The target is the epoxyqueuosine reductase QueH from Dehalococcoides mccartyi.

Target sequence: MAPKLLLHGCCAHCTAYSFKYWQEQGFAVSVYWYNPNIHPFMEHQSRLEAMRKLSAEMGFELITEPSYHMAEYFKNVSANVDGRCRICFDMRLGQTAAYAAGHGYEYFSSSLFISPHQKHQDAVCSAEALAKETGVRFAYADLRKRYSDSRHITKPLDLYRQQYCGCVYSEYERFGKPNSPA

Starting antibody Fv, numbered sequentially along each chain: VH: EVQLLESGGGLVQPGGSLRLSCAASGFTFSKYEMSWVRQAPGKGLEWVSSISSSGYTIYYADSVKGRFTISRDNSKNTLYLQMNSLRAEDTAVYYCARDRGFWSGYDFDYWGQGTTVTVSS VL: QAVLTQPASLSASPGASASLTCTLRSGINVGTYRIYWYQQKPGSPPQYLLRYKSDSDKQQGSGVPSRFSGSKDASANAGILLISGLQSEDEADYYCMIWYSDAYVFGGGTKLTVL

Folding the sequences together gives this model.
């Protein structure tokens, strides 16, 4: 039996190649959607619908967390907005690792590790700590040089294209800061 | 076969320093977390430190924080423990232990034979 | 109070069963932890036996006989190592371990004597 890997999907555009990569490594891969960091709700729904379309096209199982947990995100982040990325990784990867531990997945990973724009080391450290805590194995690969391959898969599908990282803090940072340095 | 061979132990005065090494073979070292565990004469096991396979995540027991530094060189398949400001209570056999890995392995599933550190004036 | 408490010693007859306990400190729920077990014979390093969190999340060490098994007693807040069909070579020190509060924590160990 192929070992089971639960892949946290941060967005469809990051997931397409990440899923293919882990499947090619011999895993039985399911994609897990838990992204309380995406605001407002309609943006979250637009990104989730893109993931559903990708799931139908690529044939992977998509597991969605029934609750959005937006309020919990703000509770955890509001006291330390400047340090929020690690808190965000801990929430998203933590839920993924916990689901994996409770549902017979020996491994977990995330599509975050293909993104050239994420704090890669912080996400790795978060996943490594969660693997230790939960006992589920963290399957790591640095896929940042393969992001263009993921876009090659998703571009013909005409999926919703996100314009900011996901949270309202990142939306304001991108669109609301006058004269910010590049 | 998995092999772990510690070296660098010896007799040292309080306040002194030692550097332990653990040579690993028989597995893909860079895919495994590694740990040091010690055992004082006639006593139980005490975890000392762990380092992730990437080297980015490091943990220390409270009793050694600020005095010991764990490191690894994945190109040489070697784990290290730099021990500074040694105290009598650091006297123990120090084991190199393989922790969990990406492809296989479980927490402390293989241990070396140990190297003895004696801190005595 | 120690995070993990094991009795210092336990005796049992050949062919009988021994039940070794690893009790977690009040306020730490055994149900959420994966409990690791190690055997150590005099003059040798420890050897990994098994880990247990639940019947669906357990693992037997390579070459470890099936007469070694793990379980939990929730009412005692304890992990259990059961050794059935005791043999003389099972005489050893046994340690439990968990990952707790950013640290590996061992119990104090139990010396099992087979008489």
């Amino acid at each position: 039996m192929a070992p089971k890997l639960l892949l946290h999907g941060c967005c469809a555009h990051c997931t397409a190649y990440s899923f293919k990569y882990w499947q090619e490594q011999g895993f039985a891969v399911s994609v897990y959607w838990y992204n309380p960091n995406i605001h407002p709700f309609m943006e979250h729904q637009s990104r989730l619908e893109a993931m559903r379309k990708l799931s139908a096209e690529m044939g992977f199982e998509l597991i969605t967390e029934p609750s959005y947990h937006m309020a919990e995100y703000f509770k955890n982040v509001s006291a330390n907005v400047d340090g929020r990325c690690r808190i965000c990784f801990d929430m998203r990867l933590g839920q993924t690792a916990a689901y994996a531990a409770g549902h017979g997945y020996e491994y977990f990973s995330s599509s975050l590790f293909i993104s050239p724009h994420q704090k890669h080391q912080d996400a790795v450290c978060s996943a490594e700590a969660l693997a230790k805590e939960t006992g589920v194995r963290f399957a790591y690969a640095d896929l940042r040089k393969r992001y263009s391959d993921s876009r090659h898969i998703t571009k013909p599908l005409d999926l919703y294209r996100q314009q900011y990282c996901g949270c309202v803090y990142s939306e304001y940072e991108r669109f609301g800061k006058p004269n910010s340095p590049a | 076969e998995v092999q772990l061979l510690e070296s660098g132990g010896g007799l040292v005065q309080p306040g002194g320093s030692l550097r332990l090494s653990c040579a690993a073979s028989g597995f893909t070292f860079s895919k495994y977390e590694m740990s040091w565990v010690r055992q004082a004469p006639g006593k139980g096991l005490e975890w000392v430190s762990s380092i992730s396979s990437s080297g980015y995540t490091i943990y220390y027991a409270d009793s050694v924080k600020g005095r010991f530094t764990i490191s690894r060189d994945n190109s040489k398949n070697t784990l290290y423990l730099q021990m500074n400001s040694l105290r009598a209570e650091d006297t123990a056999v120090y084991y190199c232990a393989r922790d969990r890995g990406f492809w296989s392995g479980y927490d402390f599933d293989y241990w070396g034979q140990g190297t003895t550190v004696t801190v005595s004036s | 109070q120690a995070v993990l408490t094991q009795p210092a010693s336990l005796s049992a007859s050949p062919g009988a069963s021994a039940s070794l306990t690893c009790t977690l400190r009040s306020g730490i729920n055994v149900g959420t932890y994966r409990i690791y077990w190690y055997q150590q014979k005099p003059g040798s390093p420890p050897q990994y036996l098994l880990r247990y969190k639940s019947d669906s999340d357990k693992q037997q060490g390579s070459g470890v006989p099936s007469r070694f098994s793990g379980s939990k007693d929730a009412s005692a807040n304890a992990g259990i190592l059961l050794i059935s069909g005791l043999q003389s070579e099972d005489e050893a020190d046994y340690y439990c371990m968990i990952w707790y509060s950013d640290a590996y924590v061992f119990g104090g160990g139990t010396k099992l004597t087979v008489l």

All structures and outcomes here are computed predictions, and real binding may differ.

## Variant 1: heavy position 31

Heavy K31Y puts an aromatic ring in place of a CDR-H1 lysine. The starting antibody has no reliable placement on the target, so we cannot say what that lysine touches. The predicted effect on binding is neutral: the variant fares as poorly as the start, which we keep.

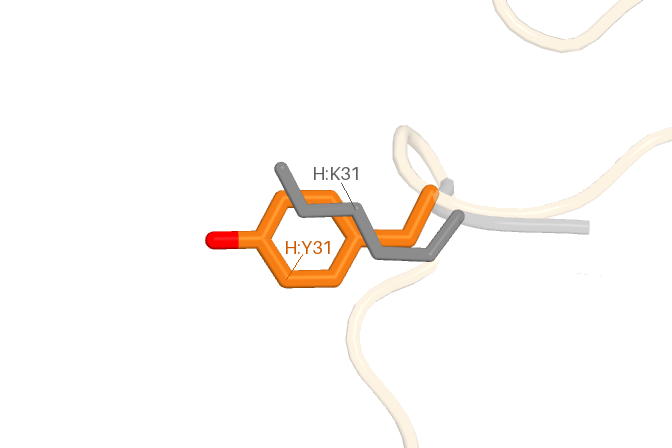
Heavy K31Y, with the old side chain gray and the new one orange; target residues, blue in the close-ups, are too distant to draw here. These views use one predicted model apiece and draw its polar contacts as dashes; the discussion ignores those that don't recur across predictions.

## Variant 2: all three heavy loops

Heavy E33Y, S53R, T57L and Y106V alter charge and bulk across the heavy CDRs, at positions with no assignable partners. Once they are made, the modelled interaction remains as poor as before. The antibody still finds no definite site, and the mutations are dropped.

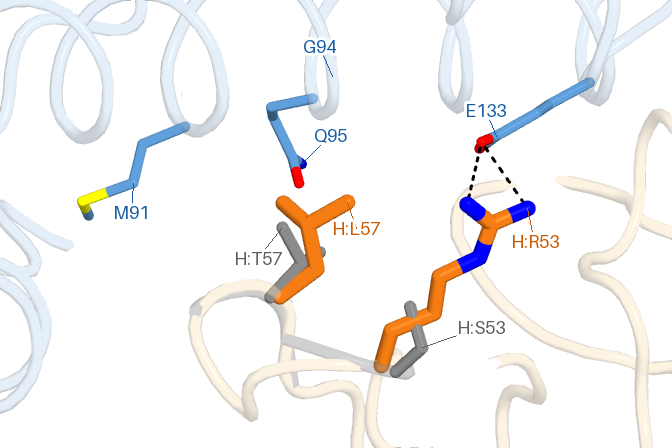
Heavy T57L and S53R near target Met91, Gly94, Gln95 and Glu133, with the old binder superposed on the new pose.

## Variant 3: heavy positions 50, 101 and 103

Heavy S50D adds an acid to CDR-H2, while G101A and W103Y add a methyl group and shrink an aromatic in CDR-H3. Should these be adopted, the target is expected to be held just as poorly. There is no trustworthy interface to interpret, so we stay with the start.

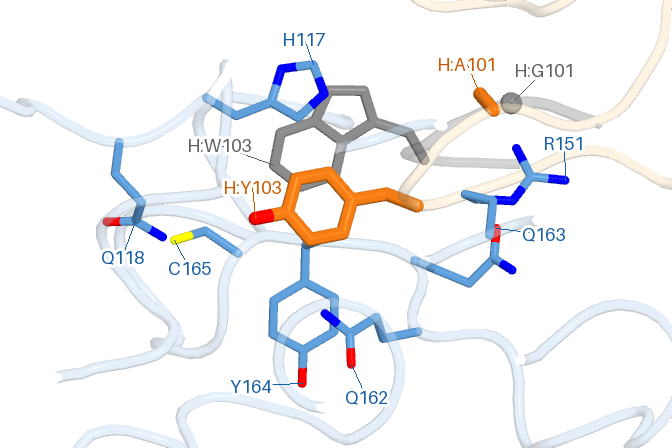
Heavy W103Y and G101A near target His117, Gln118, Arg151 and Tyr164, with the old binder superposed on the new pose.

## Variant 4: heavy positions 33, 104 and 105

Heavy E33K reverses a CDR-H1 charge, and S104D and G105W replace small CDR-H3 residues with an acid and an indole. Computationally, this antibody binds comparably to the start. Its placement is still uncertain, and nothing is carried forward.

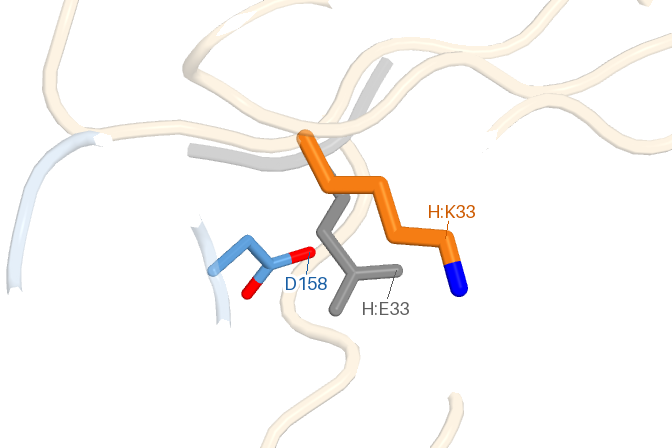
Heavy E33K near target Asp158, with the old binder superposed on the new pose.

## Variant 5: the heavy loops and CDR-L3

Heavy K31A, S50D and F102L come with light D102K, again replacing residues whose contacts are unknown. This variant is a keeper, predicted to bind far better, and becomes the best design so far.

The antibody now settles against a helix and the loop that follows it. Heavy Asp50 forms a salt bridge with target Lys132 on the helix, and heavy Leu102 grazes target Tyr107, Arg137 and Phe138. Heavy Ala31 and light Lys102 make no lasting contact. The salt bridge is an attractive explanation, but S50D was also in variant 3, so any benefit appears to depend on the surrounding sequence. No single mutation can take the credit.

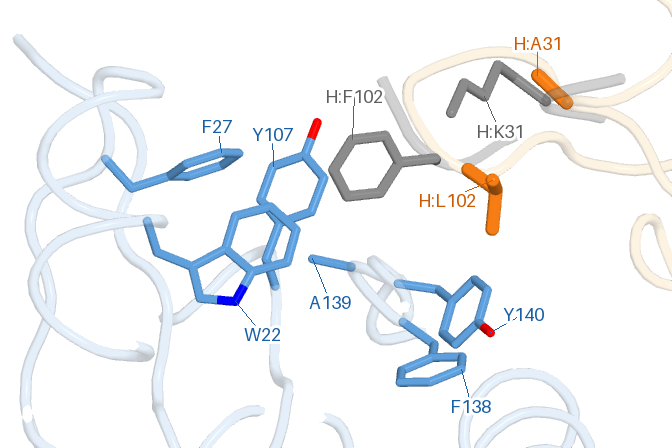
Heavy F102L and K31A, with target Trp22, Phe27, Tyr107, Phe138, Ala139 and Tyr140.

## Variant 6: aromatics in CDR-H2

Heavy S53Y enlarges a serine that brushes target Glu128, and heavy Y56W enlarges a ring resting on target Gln121 and Val124. The predicted effect, judged against the best design so far, is a slight reduction in binding, so neither is kept. Heavy Tyr53 lies against Glu128, and Trp56 keeps the old ring's partners. Extra bulk may hinder the hydrogen bonding or solvation of that target carboxylate.

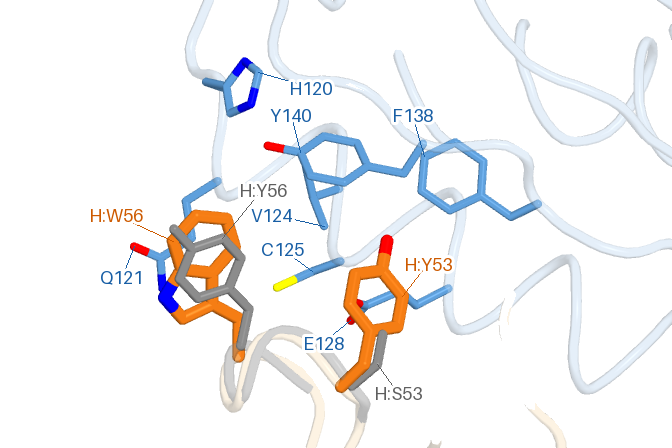
Heavy Y56W and S53Y, with target His120, Gln121, Val124, Cys125 and Glu128.

## Variant 7: an amide and an indole

Heavy S53N now accompanies Y56W, replacing the same serine beside target Glu128 and tyrosine on target Gln121 and Val124. Once these are made, the modelled interaction is slightly undermined, and the pair is set aside. Heavy Asn53 only skims Glu128, and Trp56 gains no partner. Either position 53 prefers serine or the shared tryptophan costs a little here; these variants cannot separate the two.

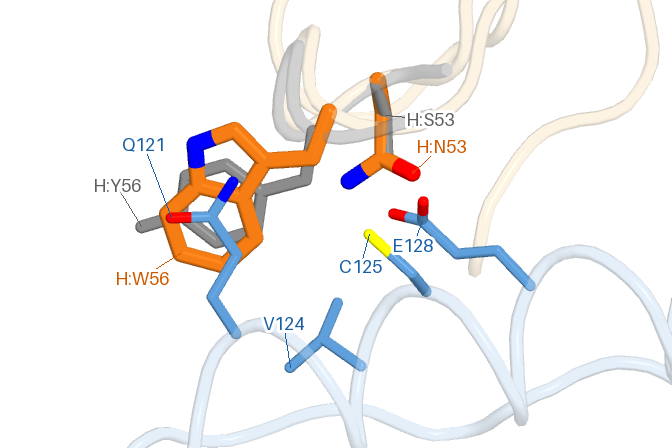
Heavy Y56W and S53N, with target Gln121, Val124, Cys125 and Glu128.

## Variant 8: an indole with charge changes

Heavy Y56W is combined with heavy A31K and Y106E and light D57N. Heavy Tyr56 sits on target Gln121 and Val124, heavy Tyr106 just reaches target Arg137, and the other two have no stable partners. Should this set be adopted, the target is predicted to be held more tightly, so all four go forward.

Heavy Trp56 now extends to target His120, a sensible use of a broad ring on a helical surface. Heavy Glu106 still only grazes Arg137, though their charges are complementary. Heavy Arg100 moves its hydrogen bond from the backbone of target Ala131 to that of Gly135, leaving the like charge of Lys132 but approaching that of Arg137. Heavy Asp99 loses its salt bridge to Lys132. The gain may come from this whole rearrangement.

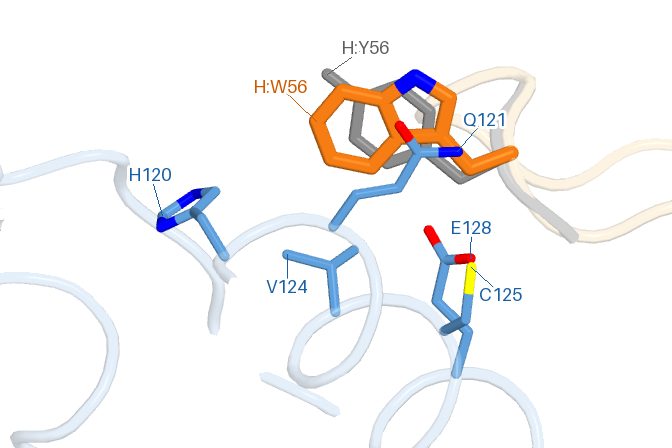
Heavy Y56W, with target His120, Gln121, Val124, Cys125 and Glu128.

## Variant 9: heavy position 102

Heavy L102I moves the branch point of a side chain lightly touching target Tyr107, Arg137 and Phe138. Computationally, it binds comparably to the best design so far, and leucine stays. Isoleucine also brushes target Ala139 and Tyr140, heavy Asp99 regains its salt bridge, and light Arg34 hydrogen-bonds to the backbone of target Glu133 and Thr134. These additions bring no net benefit, suggesting that either aliphatic residue will serve.

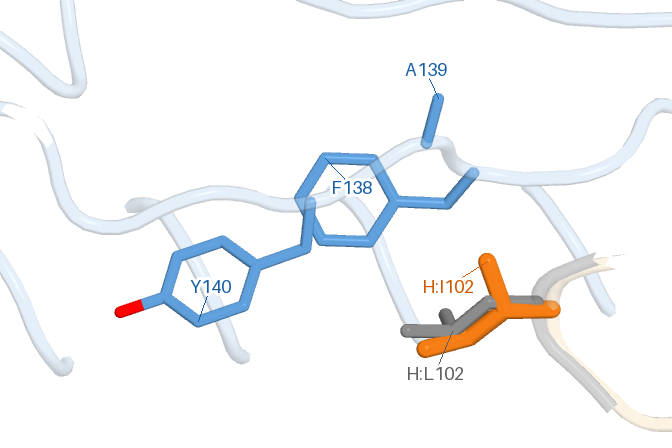
Heavy L102I, with target Phe138, Ala139 and Tyr140.

## Variant 10: CDR-H3 and CDR-L2

Heavy L102Y replaces that same leucine, heavy E106D shortens the acid near target Arg137, and light N57D reverts a residue with no steady contact. This variant is one to drop, as it is predicted to bind worse.

The new contacts look appealing: heavy Tyr102 hydrogen-bonds to target Glu128 and lies against Phe138 and Tyr140, while heavy Asp106 forms a salt bridge with Arg137. But CDR-H2 contacts shift. Heavy Trp56 trades target His120 for Cys125, and heavy Thr57 and Tyr59 lose their packing against Glu128 and Lys132, respectively. The larger ring may disturb the fit along the helix.

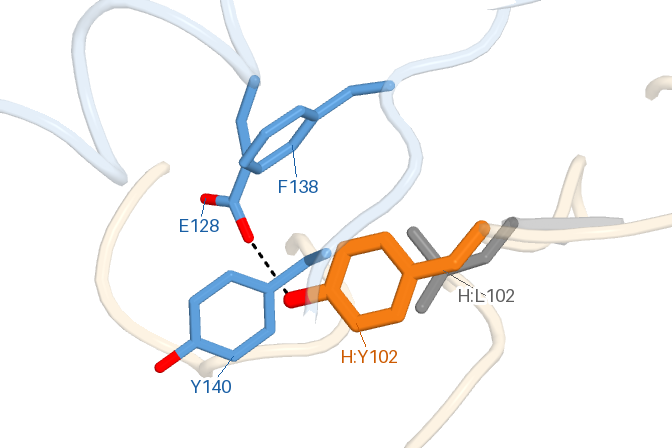
Heavy L102Y, with target Glu128, Phe138 and Tyr140.

## Variant 11: charges in CDR-H1

Heavy S30K and K31D shift a positive charge back one position and put an acid beside it. Neither old residue consistently touches the target. The predicted effect on binding is an improvement, making this the best design so far.

The new residues also lack stable contacts. Elsewhere, light Arg34 gains a hydrogen bond to the backbone of target Glu133, and heavy Trp103 leaves target Phe27. That bond appeared without benefit in variant 9, so the contacts do not really explain the gain.

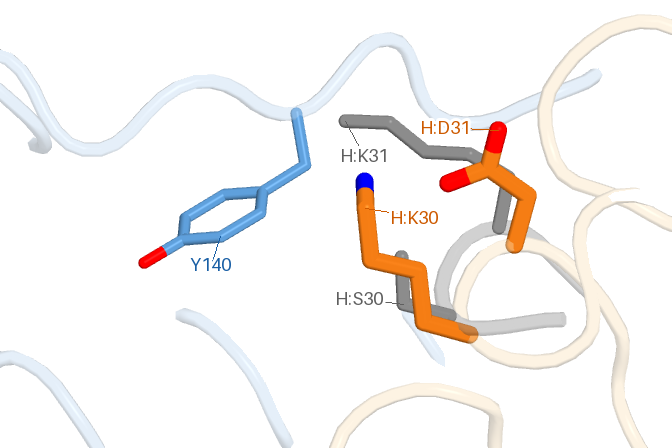
Heavy K31D and S30K, with target Tyr140.

## Variant 12: heavy positions 30, 31 and 106

Heavy K30S and D31H replace that noncontacting pair, and heavy E106D shortens the glutamate grazing target Arg137. Once they are made, the computed interaction is slightly weakened, and we discard them. Heavy Ser30, His31 and Asp106 all lack steady partners, although heavy Asp99 and Trp103 recover target Lys132 and Phe27. Undoing the CDR-H1 charges may be the cost, but E106D could contribute.

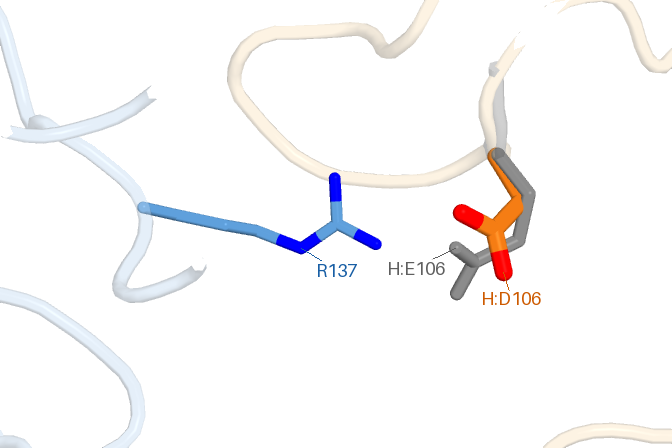
Heavy E106D, with target Arg137.

## Variant 13: CDR-H1, CDR-H3 and CDR-L1

Heavy K30S and light T32K change residues without stable contacts, while heavy L102Y replaces the leucine skimming target Tyr107, Arg137 and Phe138. Should these be adopted, the target is expected to be held more weakly, so they are left behind.

Only heavy Tyr102 among them engages the target, again at Glu128, Phe138 and Tyr140. Once more heavy Thr57 loses its packing on Glu128, and light Arg34 also gives up its bond to target Glu133. The repeated pattern casts suspicion on the tyrosine, though it is never tested alone.

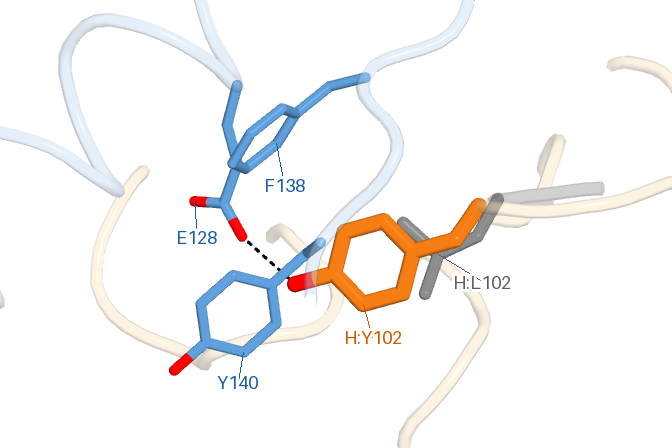
Heavy L102Y, with target Glu128, Phe138 and Tyr140.

## Variant 14: heavy positions 30, 31 and 53

Heavy K30S and D31K revert the noncontacting CDR-H1 pair, and heavy S53K replaces the serine beside target Glu128. Computationally, this antibody binds far worse than the best design so far and is rejected. It no longer has a reliable placement. Since heavy Ser30 and Lys31 allowed a defined complex in variant 8, Lys53 is the likely cause. Despite its complementary charge, it may crowd the polar contacts around Glu128.

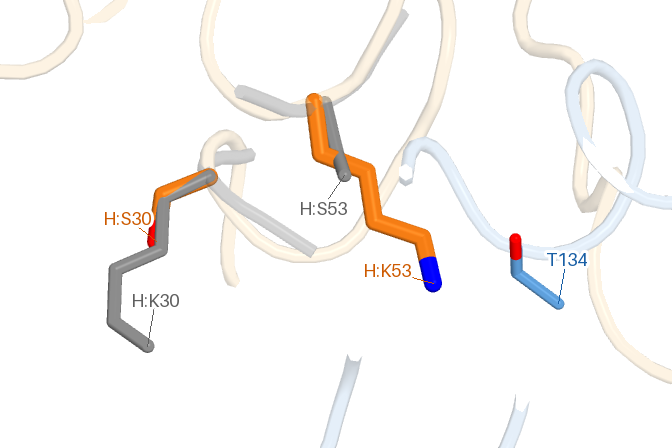
Heavy S53K and K30S, with target Thr134 and the old binder superposed on the new pose.

## What the target wants

The best design overall is variant 11, predicted to bind far better than the start and with a confidently modelled interface. It carries heavy S30K, K31D, S50D, Y56W, F102L and Y106E, plus light D57N and D102K.

Final sequence: VH: EVQLLESGGGLVQPGGSLRLSCAASGFTFKDYEMSWVRQAPGKGLEWVSDISSSGWTIYYADSVKGRFTISRDNSKNTLYLQMNSLRAEDTAVYYCARDRGLWSGEDFDYWGQGTTVTVSS VL: QAVLTQPASLSASPGASASLTCTLRSGINVGTYRIYWYQQKPGSPPQYLLRYKSDSNKQQGSGVPSRFSGSKDASANAGILLISGLQSEDEADYYCMIWYSKAYVFGGGTKLTVL

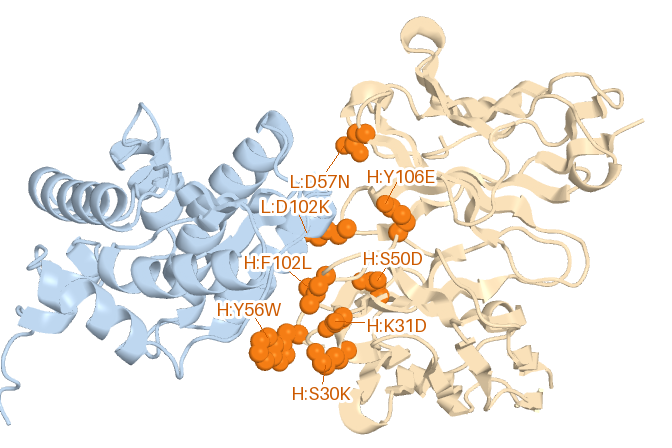
The final complex, with the target pale blue, the binder pale orange and side chains that differ from the start as orange spheres.

The predictions favor acids and aromatics around target Lys132. Heavy Glu33 and Asp50 pair with its charge, while heavy Tyr59 and light Trp99 and Tyr104 pack around it. Target Glu128 takes hydrogen bonds from small hydroxyl residues, heavy Ser52, Ser54 and Thr57, and a broad aromatic at heavy 56 covers target His120, Gln121 and Val124.

On the adjoining loop, the models rely on backbone hydrogen bonds. The main chain of heavy Gly101, Ser104 and Gly105 holds target Arg137, and heavy Arg100 and light Arg34 bind the target backbone where helix meets loop. Heavy Trp103 supplies a large ring against target Trp22, Tyr107 and Ala139.

The predictions also favor serine at heavy 53, leucine or isoleucine at heavy 102 and, for unclear reasons, heavy Lys30 with Asp31. They argue against larger residues at heavy 53, especially lysine, and probably against tyrosine at heavy 102, whose added contacts come with lost packing along the helix.